Scientist: The target is a bacterial Rieske domain-containing protein: MKGTKLVKTLPASNFIEVIGTDEVPEGQCLGLMVEGHFLGIHNVDGQFYVVDNTCPHGGGVLHAGGLENDVVVCPIHQWKFDVKTGQCIWPKKCQIATYPVKVFEDQIYVDITSPSIPAKTNQVHVYHVKRPNRVQIAKAQ

The starting minibinder is: GLTEIEQEFYEDLKEHQDEKGATVESVRRQIARSEEYRRMFLAMGADDSVLAYRYNQIRLDYLYEKLKELQ

Predicted starting complex, target first:
């Protein structure tokens, strides 16, 4: 017997509620600032993946290049990253951190304390700054 | 001043633009994109501790100087 009906529990306290699933339609992505982390959230076939949103090559805004299947392409130098694994597909020189994600009651939760790789694994330094927390999505007018 | 890593990034920007044969039009498009990013970052409350913001500012400084050189 499967336990799929046993527990409907809030994610553990290290998970932060960031945005509703309705805000990230299938095939789309967007950028978020979560406790000083600039992250990208991506909906690939109904599954959500969260990665660093800063290109380690030139500091580009990754989500702005758009999502094609499971690949985001940096708009600056067209470096390609697999959002499921964080691996650079081209030119295969680096990777970006991925973060654990859970969905509970149509809300997306992210554990920013458990990146797949240390934040300082490339030549670009990522500084974490504690601030009053706001999750904002910038809009063009 | 730029840190050593930031200086390496700046030199990479220069080399890449030289290899591609930057034009006034291409530089202006890059400026417009980076200015849009700057506005986005400021709306999110970013400062220099956010690397994408910091590097975008360095890119803008380079691009404006490059534009002057091309004109």
């Amino acid at each position: 017997m499967k336990g799929t009906k046993l527990v409907k529990t809030l994610p553990a306290s290290n998970f932060i509620e960031v945005i509703g699933t309705d805000e990230v339609p299938e095939g789309q992505c967007l950028g978020l600032m979560v406790e000083g982390h600039f992250l990208g959230i991506h909906n690939v076939d109904g599954q959500f993946y969260v990665v660093d949103n800063t290109c380690p090559h030139g500091g580009g805004v990754l989500h702005a290049g758009g999502l094609e299947n499971d690949v985001v392409v940096c708009p600056i130098h067209q470096w390609k990253f697999d959002v499921k694994t964080g691996q650079c597909i081209w030119p295969k020189k680096c990777q970006i951190a991925t973060y654990p994600v859970k969905v509970f009651e149509d809300q997306i939760y992210v554990d920013i304390t458990s990146p797949s790789i240390p934040a300082k694994t490339n030549q670009v330094h990522v500084y974490h700054v504690k601030r009053p927390n706001r999750v904002q999505i910038a809009k063009a007018q | 001043g730029l840190t050593e890593i930031e200086q390496e990034f700046y030199e990479d920007l220069k080399e890449h633009q030289d290899e591609k044969g930057a034009t006034v039009e291409s530089v202006r498009r890059q400026i417009a994109r980076s200015e849009e990013y700057r506005r986005m970052f400021l709306a999110m409350g970013a400062d220099d501790s956010v690397l994408a913001y910091r590097y975008n500012q360095i890119r803008l400084d380079y691009l404006y100087e490059k534009l002057k050189e091309l004109q």

Colleague: All structures and binding outcomes here are computed predictions, not measurements.

Scientist: Take binder mutations K to D at position 20, Y to F at 37 and V to I at 50. K20 has no steady partner, Y37 meets target V61 and A64, and V50 meets M33. Worth it?

Colleague: Probably; a binding gain is predicted, making this the incumbent. The pose shifts, D20 forms a salt bridge with target R131, F37 keeps the same partners, and I50 adds F38. Charge pairing and fuller hydrophobic packing could both help.

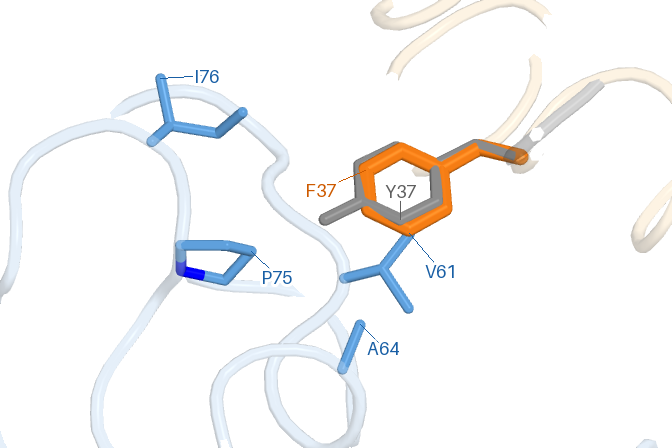
Y to F at 37 by target V61 and A64, old binder overlaid on the new pose: old side chain gray, new orange, target blue. The close-ups each come from a single predicted structure, whose polar contacts are dashed; the text goes by what most predictions agree on, which may be fewer bonds.

Scientist: With H to S at 16, M to A at 44 and A to S at 52, is it less sticky? H16 grazes target V129, M44 covers L32, M33 and F38, and A52 meets F38 and T54.

Colleague: Yes, much less, by prediction. S52 adds hydrogen bonds to target T54 and the G59 backbone, but S16 lacks steady contact and A44 keeps only M33. Lost hydrophobic coverage may outweigh those bonds.

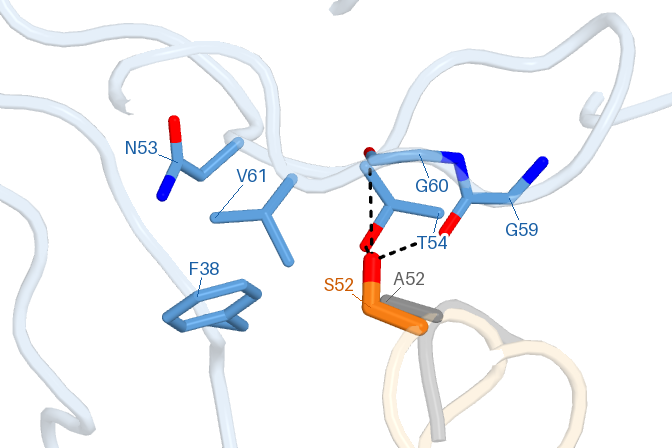
A to S at 52 near target F38, T54 and G59.

Scientist: After E to D at 19, M to H at 40 and L to M at 51, does it bind more or less avidly? E19 has no steady partner, M40 meets target F38 and V61, and L51 lies along N122 to V124.

Colleague: Far less avidly, the prediction suggests, with no reliable placement. Polar histidine may suit that hydrophobic patch poorly.

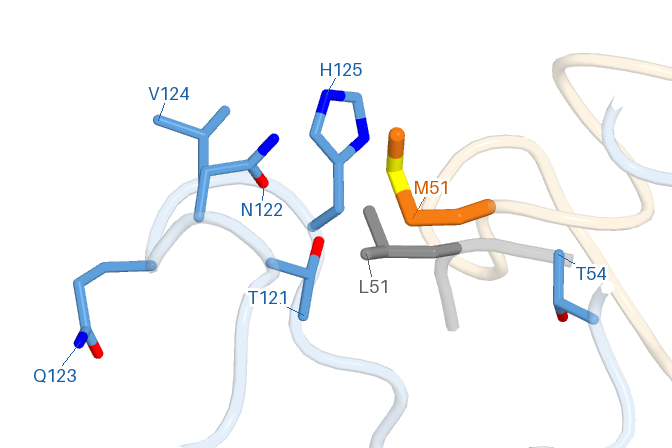
L to M at 51 near target N122, Q123 and V124.

Scientist: Is E to Y at 8 with F to Y at 41 worthwhile? E8 brushes target V126; F41 rests on F38 and V61.

Colleague: Probably not; predicted binding falls sharply. Y8 packs against V126 and Y41 keeps its partners, but the pose shifts and binder L51 and Y55 leave target V124. Perhaps the hydroxyl at 41 is awkward to bury.

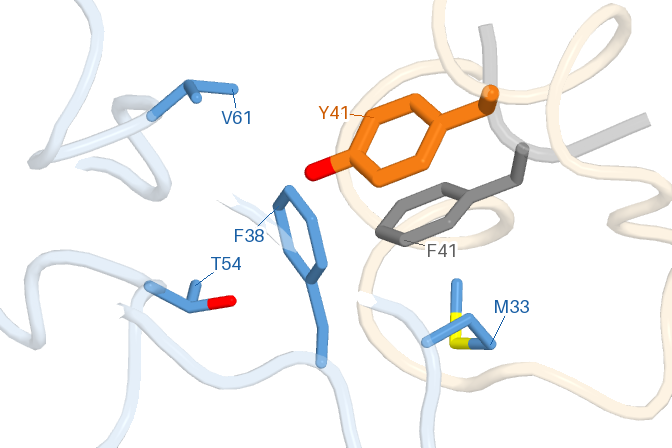
F to Y at 41 beside target F38 and V61.

Scientist: Do R to N at 33 and F to R at 37 reduce stickiness? R33 packs against target P75 and hydrogen-bonds to its backbone; F37 covers V61 and A64.

Colleague: Yes, greatly, in the prediction, and the pose becomes uncertain. Asparagine may be too short, and arginine brings charge to a nonpolar surface.

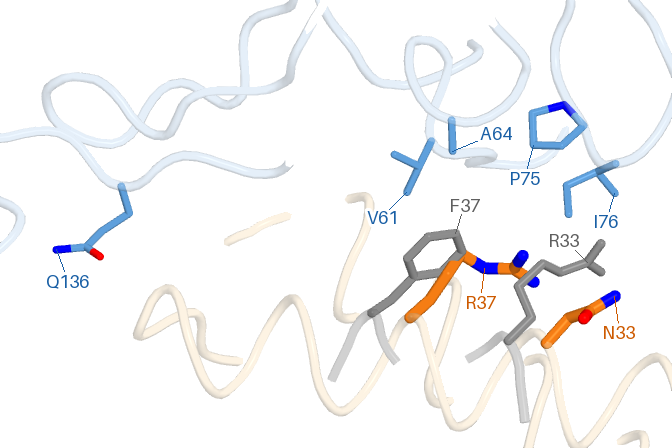
R to N at 33 and F to R at 37 near target V61, A64 and P75.

Scientist: More or less avid after A to V at 46, L to Y at 51 and R to K at 59? A46 skims target M33, L51 follows N122 to V124, and R59 meets I76 and hydrogen-bonds to the G58 backbone.

Colleague: Much less avid, as modelled. Without a dependable pose the cause is unclear, though tyrosine could crowd that target loop.

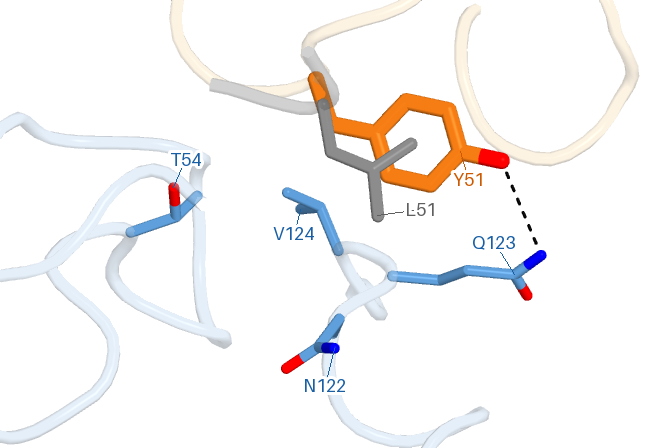
L to Y at 51 near target N122 and V124.

Scientist: Consider I to L at 50 and Y to K at 55. I50 touches target M33 and F38, and Y55 touches V124. Worth it?

Colleague: Probably; a large binding gain is predicted, and this becomes the incumbent. L50 meets target M33 and G36, while K55 only brushes T54. In a shifted pose, binder E6 hydrogen-bonds to target N122, F9 gains G59 and R33 gains I76. That reseating may matter more than either side chain's own contacts.

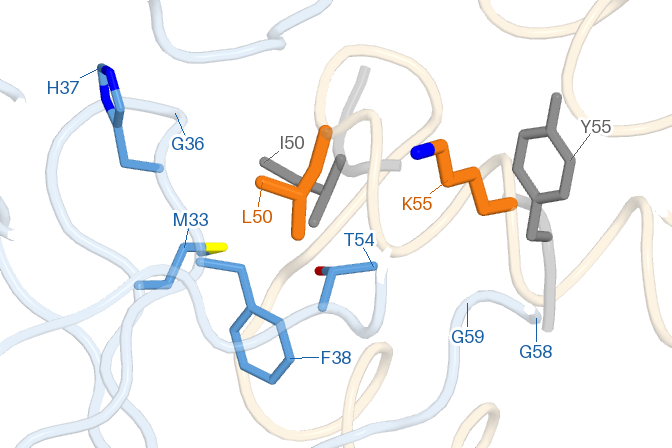
I to L at 50 and Y to K at 55 near target M33, G36 and T54.

Scientist: Is it less sticky with E to S at 36, M to L at 40 and L to H at 51? E36 grazes target Q141, M40 spans F38, V61 and A138, and L51 follows K120 to N122.

Colleague: Yes, far less, computationally, with no trustworthy pose. Branched leucine may fit worse than flexible methionine, but position 51 is equally suspect.

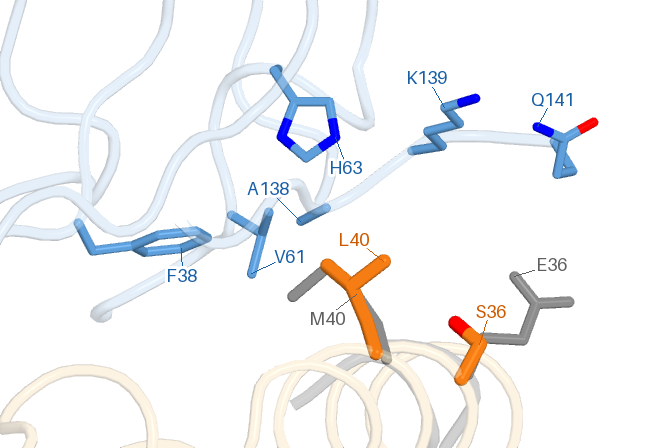
E to S at 36 and M to L at 40 near target F38, V61 and Q141.

Scientist: After R to F at 33 and A to D at 52, which way does binding go? R33 lies on target P75 and I76, and A52 on F38.

Colleague: Steeply down, the prediction says. F33 keeps only P75, and D52 trades F38 for a hydrogen bond to T54. The pose moves, breaking binder E6's bond to target N122. A carboxylate may be costly to bury here.

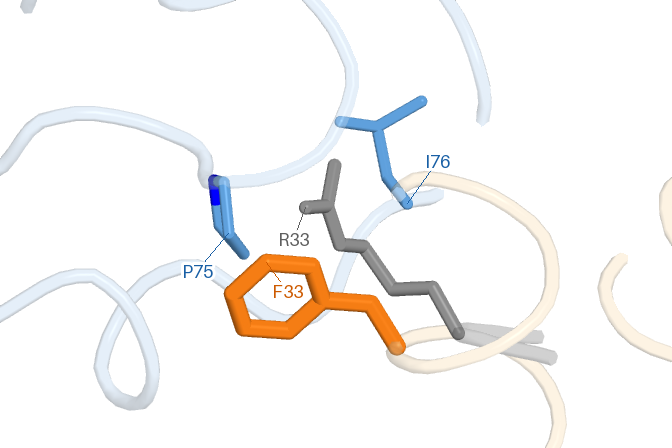
R to F at 33 beside target P75 and I76.

Scientist: Are Q to Y at 30, F to L at 37 and R to Q at 59 worth making? Q30 skims target I76, F37 covers V61, A64, P75 and I76, and R59 brushes G58, I76 and H77.

Colleague: Probably not; much weaker binding is expected, with no convincing placement. Leucine may not fill the space a ring does.

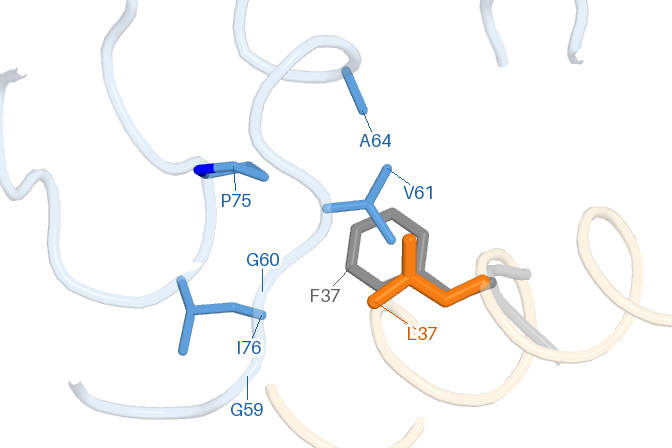
F to L at 37 near target V61, A64 and P75, with the variant overlaid on the earlier pose.

Scientist: Does E to R at 36 alone make it less sticky? E36 only grazes target Q141.

Colleague: No, it is predicted to be stickier, and becomes the incumbent. R36 also just grazes Q141, so contacts don't explain the gain. The charge reversal might help at longer range.

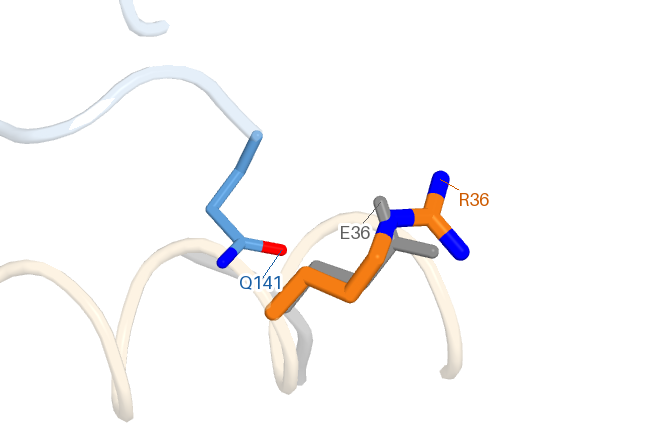
E to R at 36 near target Q141.

Scientist: More or less avid with F to Y at 9 and L to M at 50? F9 rests on target G58 and G59; L50 touches M33, G36 and F38.

Colleague: Far less avid, as computed. Y9 hydrogen-bonds to the G58 backbone but loses G59, M50 keeps only M33, and binder F37 leaves target P75. The new bond seemingly cannot repay the lost packing.

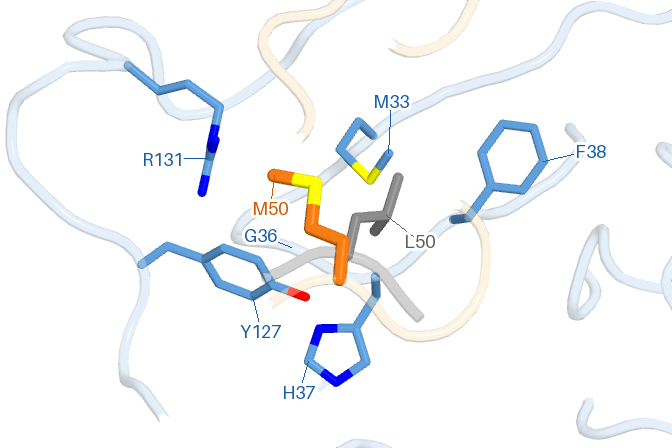
L to M at 50 near target M33, G36 and F38.

Scientist: What about I to A at 5 and E to R at 19? I5 brushes target T121, and E19 now hydrogen-bonds to H57. Worth it?

Colleague: Probably not; a large binding loss is predicted. Neither new residue makes steady contact, and binder E6 and D20 lose their hydrogen bonds to target N122 and H77. The first helix's polar attachments may depend on one another.

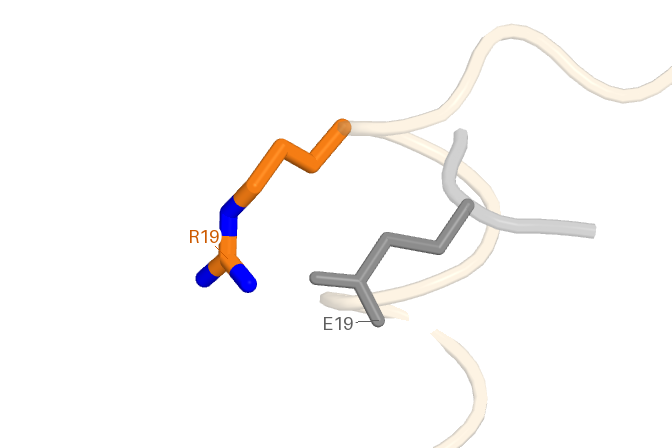
E to R at 19, old binder overlaid on the new pose, with no target residue near enough to draw.

Scientist: Does stickiness drop with M to A at 44, L to N at 50 and A to S at 52? M44 spans target L32, M33, F38 and Q136 to A138; L50 meets M33, G36 and F38; A52 meets F38.

Colleague: Yes, sharply, in the prediction. N50 hydrogen-bonds to the target G36 backbone and S52 to T54, but A44 keeps only M33. All three lose F38, as does binder M40, suggesting that covering this ring matters.

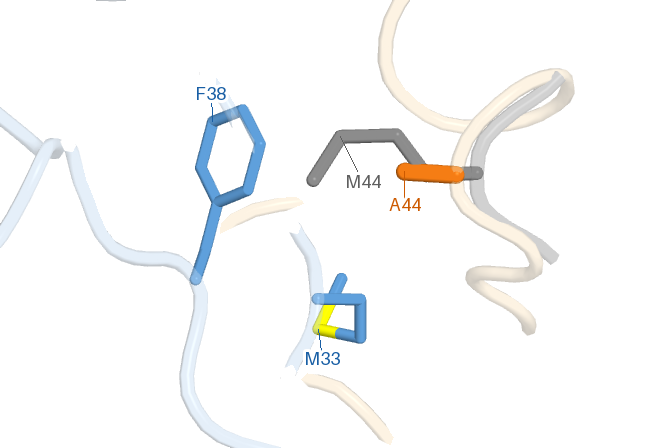
M to A at 44 near target M33 and F38, old binder overlaid on the new pose.

Scientist: After L to I at 13 and R to K at 33, is it more or less avid? L13 skims target G58; R33 lies against P75 and I76.

Colleague: Much less avid, by prediction. I13 has no steady partner, and K33 swaps that packing for a hydrogen bond to the P75 backbone. Arginine's flat end may matter beyond its charge.

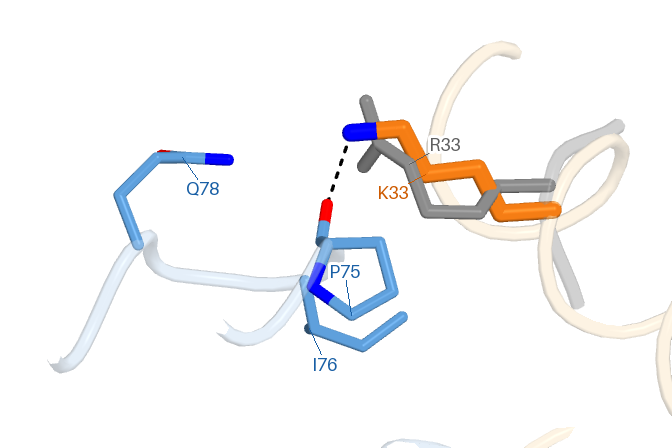
R to K at 33 beside target P75 and I76.

Scientist: Is I to L at 5, F to I at 41 and L to F at 51 worth it? I5 grazes target T121, F41 meets F38 and V61, and L51 follows K120 to N122.

Colleague: Probably not; predicted binding falls heavily, and no pose is credible. All three stay hydrophobic, so shape is the likely problem.

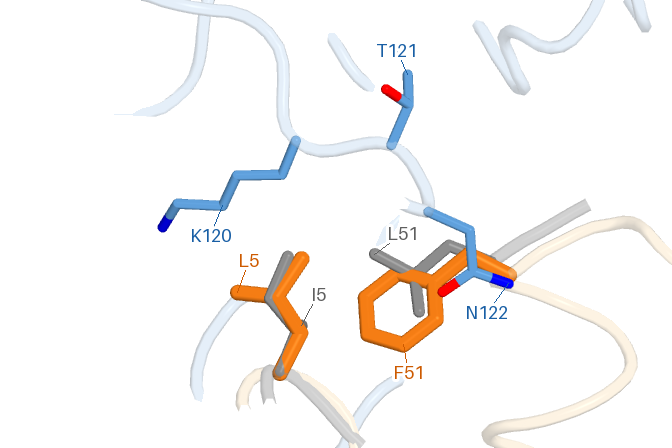
I to L at 5 and L to F at 51 near target K120, T121 and N122, with the variant overlaid on the earlier pose.

Scientist: Which design comes out best?

Colleague: The incumbent carrying D20, R36, F37, L50 and K55, with a confidently modelled interface and far better predicted binding than the start: GLTEIEQEFYEDLKEHQDEDGATVESVRRQIARSERFRRMFLAMGADDSLLAYRKNQIRLDYLYEKLKELQ

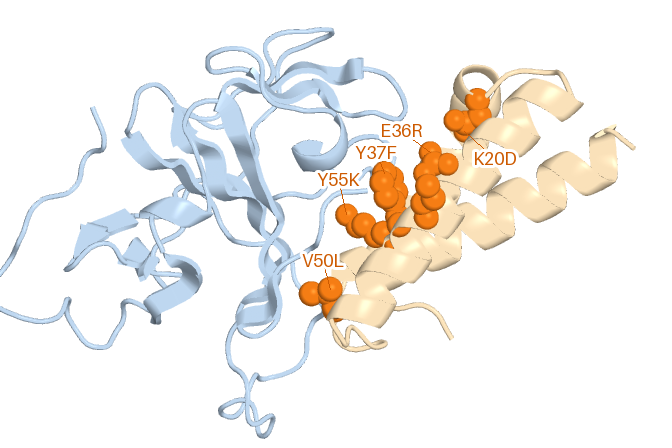
The final complex, target pale blue and binder pale orange, with side chains changed from the start as orange spheres.

Scientist: What does this target want from a binder?

Colleague: The predictions favor hydrophobic coverage of target M33, F38 and V61, shared among binder F37, M40, F41, M44, L50 and small A52. Around that, they favor F9 against target G58 and G59, R33 against P75 and I76, R59 on I76, and L51 along K120 to N122. Acidic binder E6, E19 and D20 hydrogen-bond to target N122, H57 and H77, respectively.

They disfavor shrinking the hydrophobic side chains or trading packing for hydrogen bonds, and even conservative swaps look risky. Most mutations come in groups, so individual roles remain inferences; only arginine over glutamate at 36 is isolated.